Biochemist: The target is fungal prefoldin subunit 2, and the site is a helix rich in glutamate and aspartate, with nonpolar side chains among them and a few strands alongside. How does a small binder cover the nonpolar surface without stranding those charges away from water?

The target sequence is: MSSAATQKPAQAAGQKRQLSEQEAAQLYQSRRSELQGIASKIGELEGEADEHKLVIDTLTEASKADPDRKCFRLIGGVLVERTVKEVLPALQTNLEGLKQILETLLKQYKQKESELQDFQREYAN

The starting design, a 69-residue minibinder, is: MTVAEMKKIVEEEMKKVEDDPEAKKALEKLLEVLKKREKRGGSDEELSPRSIQLMMTLILAIAAARKRQ

In silico complex, binder last:
């Protein structure tokens, strides 16, 4: 068993060489797939944020004239009559949540993109 | 409900409010949002239940405002 100690340097060098080649290819592909997924999710959530902004802005103006103005919510596939005053806080909370998720995804995208660029440099030697 | 079907509903509502610039402007903005969705996923893509709820909420609020005048 202690004779394996004199072979550790050669095994370590061979292990590192094999690891970087095969793992590099797998890691690169995995990171590219992840970036594509994040970009797709960002676009989807930007669309929902735009929809929320439009409705919130319009209902906010309507509520200045009539705070008890009626509107509807979809609950379990049924439109339920509510007041604008009841609906606005929920929509504003949803929009803020969307904005925070978007901010996190954008930071993750930029960071993973930078890491992939650094990885490419190391892989090319 | 598809993006195309919602666009049709919005366009029909715009005809009902052609004499109300504020209502018309709001519906034009909704149509712009729908066109942006169409570019992303096509006119036959289905809208999520949440998107339908938001858009119908806006359309019905505009309709209620006109009745009170």
């Amino acid at each position: 068993m202690s004779s394996a100690a004199t072979q550790k340097p050669a095994q370590a060098a061979g292990q590192k060489r094999q690891l970087s080649e095969q793992e590099a290819a797998q890691l690169y592909q995995s990171r590219r797939s992840e970036l594509q997924g994040i970009a797709s999710k960002i676009g989807e959530l930007e669309g929902e944020a735009d929809e929320h902004k439009l409705v919130i802005d319009t209902l906010t103006e309507a509520s200045k004239a009539d705070p008890d103005r009626k509107c509807f919510r979809l609950i379990g596939g049924v439109l339920v009559e509510r007041t604008v005053k009841e609906v606005l806080p929920a929509l504003q909370t949803n929009l803020e949540g969307l904005k925070q998720i978007l901010e996190t995804l954008l930071k993750q995208y930029k960071q993973k993109e930078s890491e992939l660029q650094d990885f490419q440099r190391e892989y090319a030697n | 409900m598809t993006v195309a079907e919602m666009k049709k509903i919005v366009e029909e509502e715009m005809k009902k409010v052609e004499d109300d610039p504020e209502a018309k402007k709001a519906l034009e903005k909704l149509l712009e949002v729908l066109k942006k969705r169409e570019k992303r996923g096509g006119s036959d893509e289905e809208l999520s239940p949440r998107s339908i709820q938001l858009m119908m909420t806006l359309i019905l609020a505009i309709a209620a405002a006109r009745k009170r005048q």

Structural biologist: It begins with two helices. From its helix 2, K29 and L30 rest on target L54, while K36 and R37 form salt bridges with target D50 and E51. Its helix 3 runs from target E51 and H52 to the strand carrying F72, R73 and L74. None of these binders has been made or assayed, so every structure and every effect on binding is a prediction.

Biochemist: Round 1 is R50K, in binder helix 3, where the arginine lies against target H52. What happens?

Structural biologist: The calculation is indifferent, and the starting design remains the parent sequence. The lysine trades H52 for a salt bridge with target E48, apparently an even exchange.

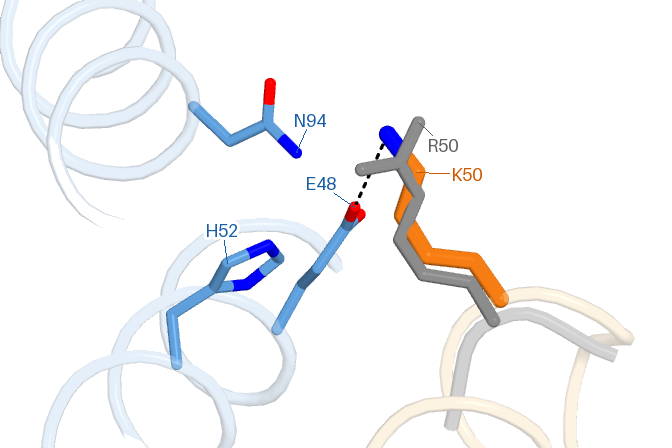
R50K is shown near target E48, H52 and N94, with the old side chain gray, the new one orange and target residues blue. Throughout, dashed lines are the polar contacts of just the one model drawn; the text goes by what most predictions agree on, which may be fewer bonds.

Biochemist: Round 2 reverses a charge in helix 2 with E32K. Binder E32 has no lasting contact with the target.

Structural biologist: The edit is neutral and is not kept. The lysine finds no partner either, although binder R50 now pairs with target E48. Extra positive charge seems to offer little this far from the acidic surface.

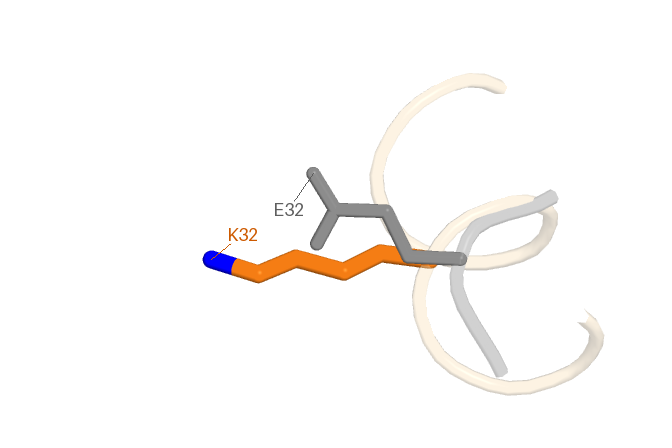
E32K is shown, with no target residue near enough to draw.

Biochemist: Round 3 is P49F+L54Y, both in helix 3. Binder P49 makes no consistent contact, and binder L54 sits against target E51 and H52.

Structural biologist: The pair is strongly disfavored by the calculation and is dropped. The binder can no longer be placed reliably on the target. Tyrosine may be too bulky, or losing proline may disturb the start of the helix, but this round cannot separate the two.

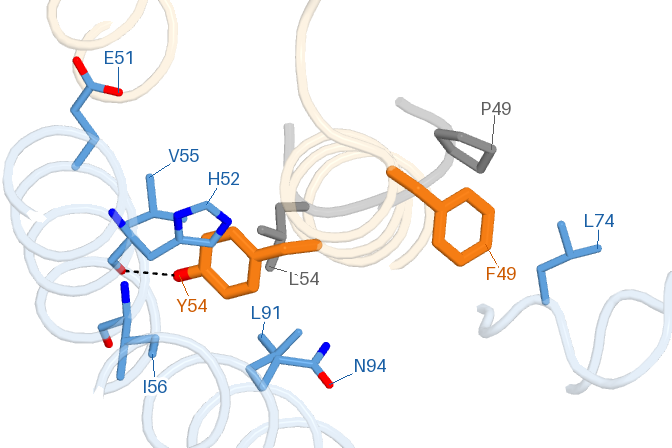
P49F+L54Y is shown with target residues including E51, H52, V55 and L74.

Biochemist: In round 4, L54K replaces that same binder leucine, beside target E51 and H52. How does it fare?

Structural biologist: It is heavily disfavored, again with no trustworthy model of the complex, so the leucine stays. Despite the nearby glutamate, this spot probably lies too deep in the interface for a charged group that must shed its water.

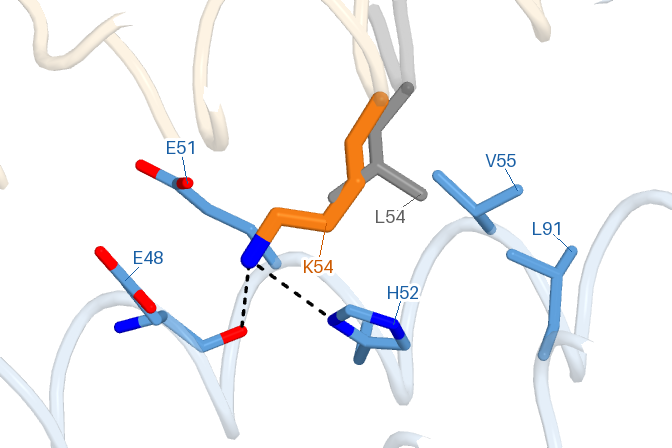
L54K is shown among target E48, E51, H52, V55 and L91.

Biochemist: Round 5 combines R50E+L60I+A65M along helix 3. Binder R50 lies on target H52, L60 lies on target F72, and A65 only grazes target R69.

Structural biologist: The calculation sees little difference, and none is kept. Binder E50 has no regular partner, I60 stays on F72, and M65 reaches target A62. Binder Q53 gains a hydrogen bond to the backbone of target L74, while binder R68 loses its salt bridge with target D66. Gains and losses may cancel, but position 50 apparently need not be positive.

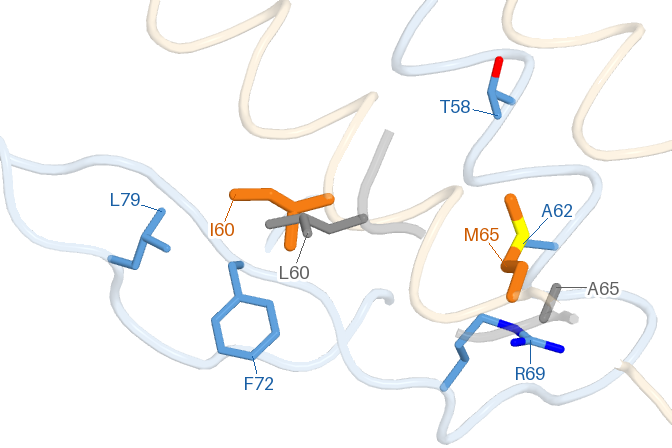
L60I+A65M is shown near target T58, A62, R69, F72 and L79.

Biochemist: Round 6 is R40Y+L54Y. Binder R40, in helix 2, brushes target G43 and G47, and binder L54 still meets target E51 and H52.

Structural biologist: This is strongly disfavored and discarded, with the binder's placement left uncertain. Both rounds containing L54Y end this way, which casts suspicion on that tyrosine, though it never appears alone.

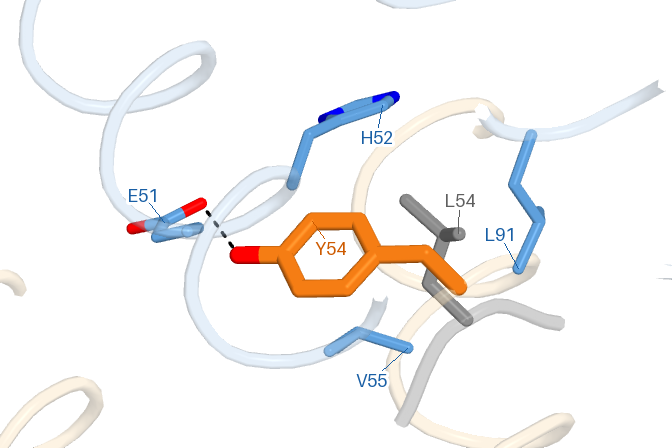
L54Y is shown beside target E51, H52, V55 and L91.

Biochemist: Round 7 is L54V, so valine takes the binder leucine's place against target E51 and H52. What does the calculation say?

Structural biologist: It strongly favors the edit, which enters the parent sequence. The valine touches target H52, V55 and L91. Binder R50 pairs with target E48, and binder Q53 stops packing against target L74. A shorter nonpolar side chain probably lets the helices sit more snugly, which would also fit the results with lysine and tyrosine.

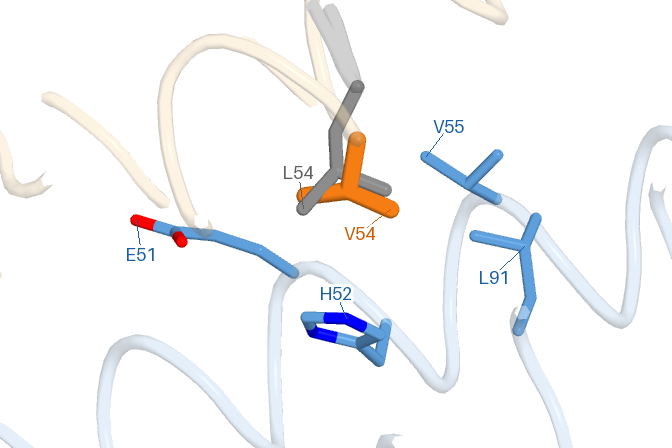
L54V is shown with target E51, H52, V55 and L91.

Biochemist: Round 8 is S51H, one helical turn earlier. Binder S51 forms a hydrogen bond with target E51.

Structural biologist: The calculation disfavors it sharply and gives no dependable arrangement of the two chains, so serine is retained. Histidine can donate a hydrogen bond too, but its ring probably cannot fit where the small hydroxyl does.

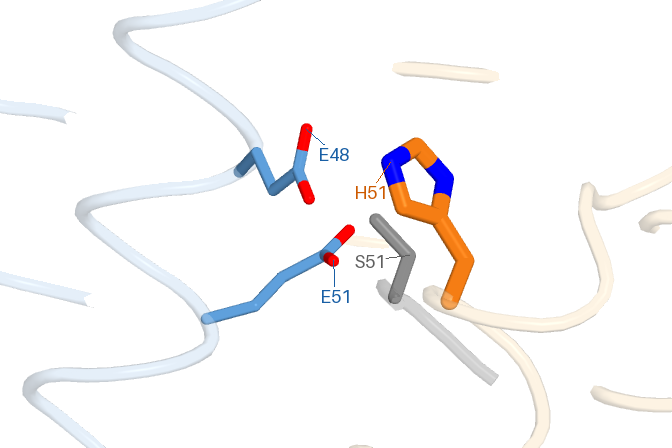
S51H is shown next to target E48 and E51.

Biochemist: Round 9 is R68M, at the end of helix 3. In the current parent sequence, that arginine has no stable target contact.

Structural biologist: It comes out even, and the arginine stays. Methionine does not engage the target either, so the starting salt bridge from this position to target D66 looks dispensable.

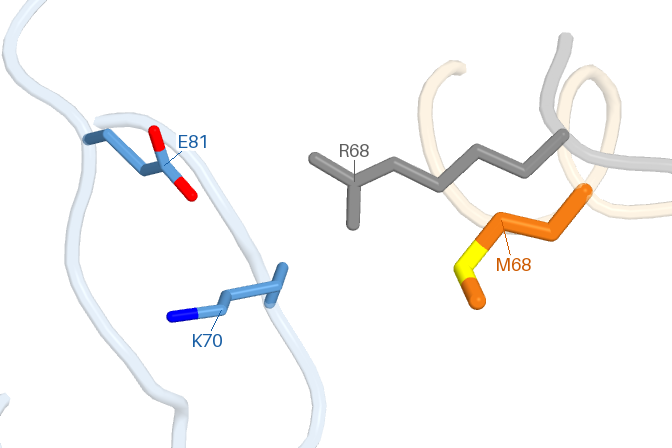
R68M is shown near target K70 and E81.

Biochemist: Round 10 is L58F, in the middle of helix 3, where the binder leucine nestles against target V55 and T58.

Structural biologist: Phenylalanine is strongly disfavored and is not adopted. It touches the same two residues, but binder A61 loses contact with target C71. The ring may act as a wedge, lifting the next turn of the helix off the target.

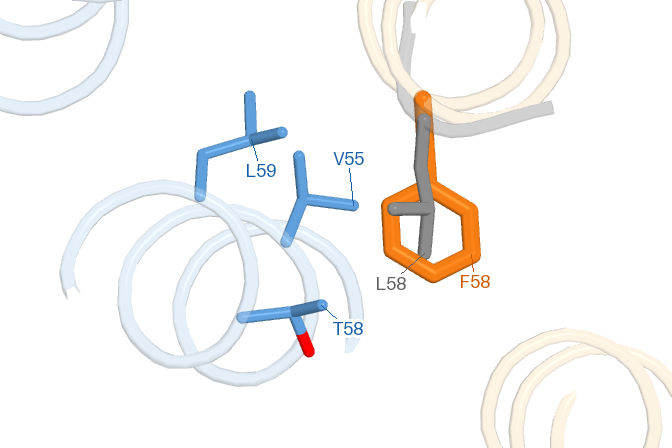
L58F is shown against target V55, T58 and L59.

Biochemist: What about R37M in round 11? Binder R37, in helix 2, makes a salt bridge with target E51.

Structural biologist: The calculation disfavors it by a wide margin, so R37 remains. Methionine hardly reaches E51, and binder V33 loses its contact with that glutamate too. The side chain is still long but has no charge, which suggests that the ion pair anchors helix 2 and compensates a partly covered carboxylate.

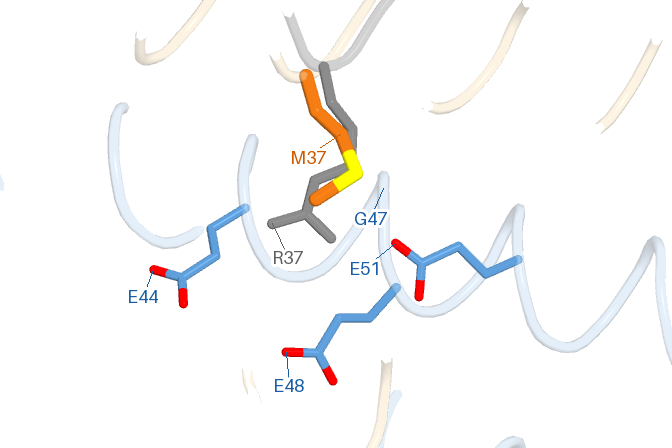
R37M is shown facing target E44, G47, E48 and E51.

Biochemist: Round 12 is A26V, earlier in helix 2. The binder alanine just skims target L54 and T58.

Structural biologist: It is neither favored nor disfavored, and is left out. Valine does settle against T58, but that small added contact seems to count for little.

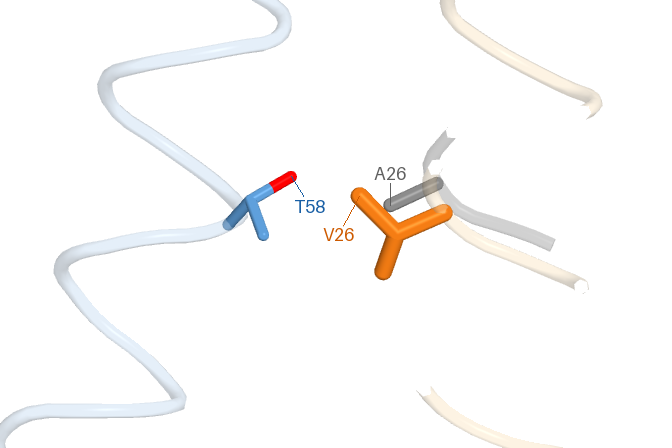
A26V is shown beside target T58.

Biochemist: Round 13 is A61F, in helix 3, where the binder alanine touches target C71.

Structural biologist: This is favored by the calculation and joins the parent sequence. The ring contacts target L59, A62, R69, C71 and V84, so it seems to fill a largely nonpolar hollow between helix and strand that alanine leaves empty. The gain comes even though binder V54 loses target L91 and binder R68 approaches the like charge of target R69.

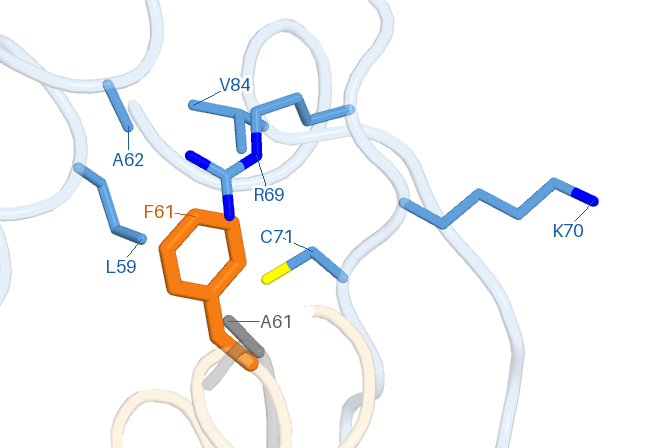
A61F is shown among target L59, A62, R69, K70, C71 and V84.

Biochemist: Round 14 is K15E, in helix 1. Binder K15 has no persistent contact with the target.

Structural biologist: The prediction is essentially unchanged, as is the parent sequence. Glutamate also stays clear of the target, so the sign of this distant charge probably matters little.

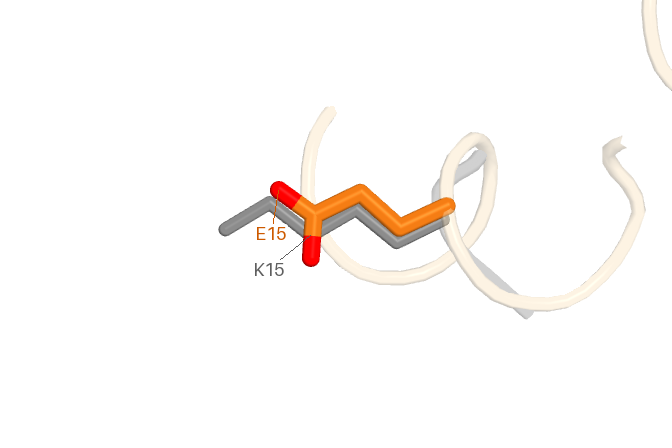
K15E is shown, with no target residue within drawing range.

Biochemist: Round 15 is L58D. Binder L58 now lies against target L54, V55 and T58.

Structural biologist: Aspartate is strongly disfavored and is set aside. It keeps only V55, although binder F61 picks up target T58. A carboxylate likely covers this patch poorly and is costly to bury. Taken with L58F, that suggests both size and nonpolar character matter here.

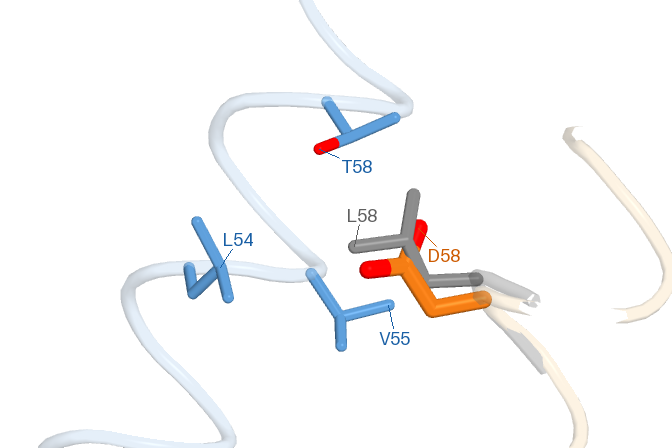
L58D is shown with target L54, V55 and T58.

Biochemist: Round 16 is A26K+T57I. Binder A26 lightly touches target L54 and T58, while binder T57, in helix 3, has only glancing contacts with target L59, C71, F72, R73 and V87.

Structural biologist: The calculation favors the pair, and both are carried forward. Binder K26 lies along target T58, and I57 packs against target V55 and R73. Binder R40 gains a hydrogen bond to the backbone of target G43, while binder Q53 loses one to the backbone of target L74 and binder F61 loses target V84. Isoleucine keeps threonine's branched shape with more nonpolar surface, which plausibly suits this spot, but neither edit can be credited alone.

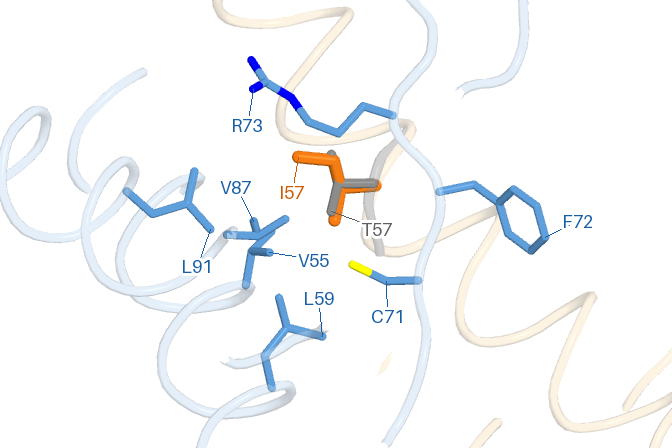
T57I is shown with target residues including V55, L59, C71, F72 and R73.

Biochemist: Round 17 is V33I+E45H+L60I. Binder V33, in helix 2, rests on target D50. Binder E45, in the following loop, barely meets target E44, and binder L60 lies on target F72 and L79.

Structural biologist: Together they are favored, and all three enter the parent sequence. Binder I33 spans target D50, E51 and L54, H45 forms a hydrogen bond with target E44, and I60 keeps the leucine's partners. Binder K26 also gains a hydrogen bond to target T58, and binder R37 a salt bridge to E44. Fuller packing and removal of an acid next to an acid are both plausible reasons, though the contributions cannot be separated.

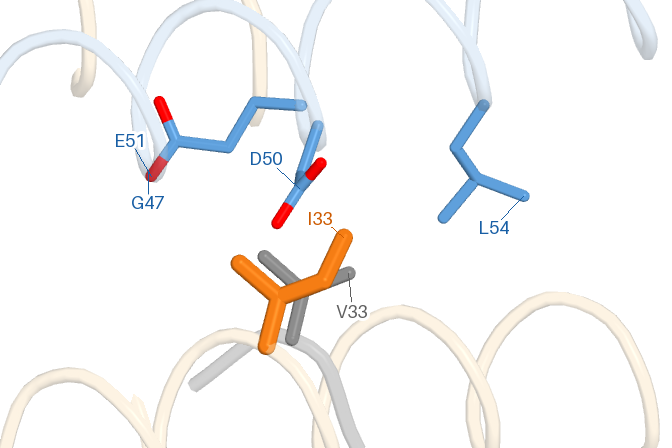
V33I is shown against target G47, D50, E51 and L54.

Biochemist: Which design is best overall?

Structural biologist: The one from round 17, carrying A26K+V33I+E45H+L54V+T57I+L60I+A61F. The calculation strongly favors it over the starting design and models its interface with confidence.

Its sequence is: MTVAEMKKIVEEEMKKVEDDPEAKKKLEKLLEILKKREKRGGSDHELSPRSIQVMMILIIFIAAARKRQ

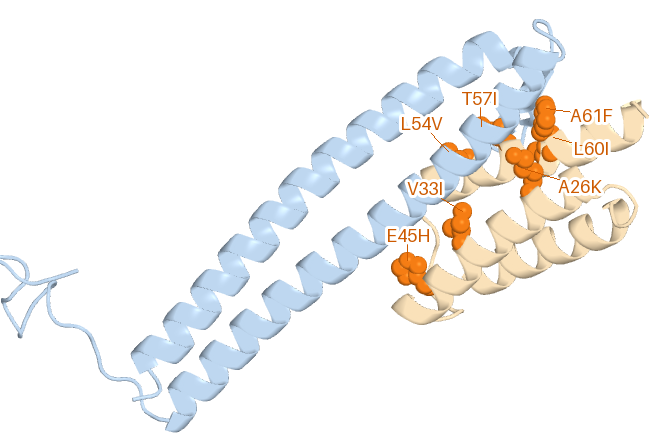
The whole final complex is shown with the target pale blue, the binder pale orange and the side chains that differ from the start as orange spheres.

Biochemist: So what does this target want from a binder?

Structural biologist: The predictions favor a closely fitted nonpolar face on binder helix 3. That means a small valine at 54 against target H52 and V55, leucine at 58 against target L54 and T58, and an aromatic ring at 61 between target L59 and C71. They also favor specific partners for target E51, namely a positive arginine at binder 37 and a small serine at binder 51.

Binder I33, I57 and I60 extend the packing, while K26 and H45 add polar contacts at the edges, but these five are supported only in combination. Binder positions 15, 32, 50 and 68 appear tolerant of the edits tried.

The things to avoid are lysine and probably tyrosine at binder 54, a ring at 51 or 58, an acid at 58, and loss of the charge at 37.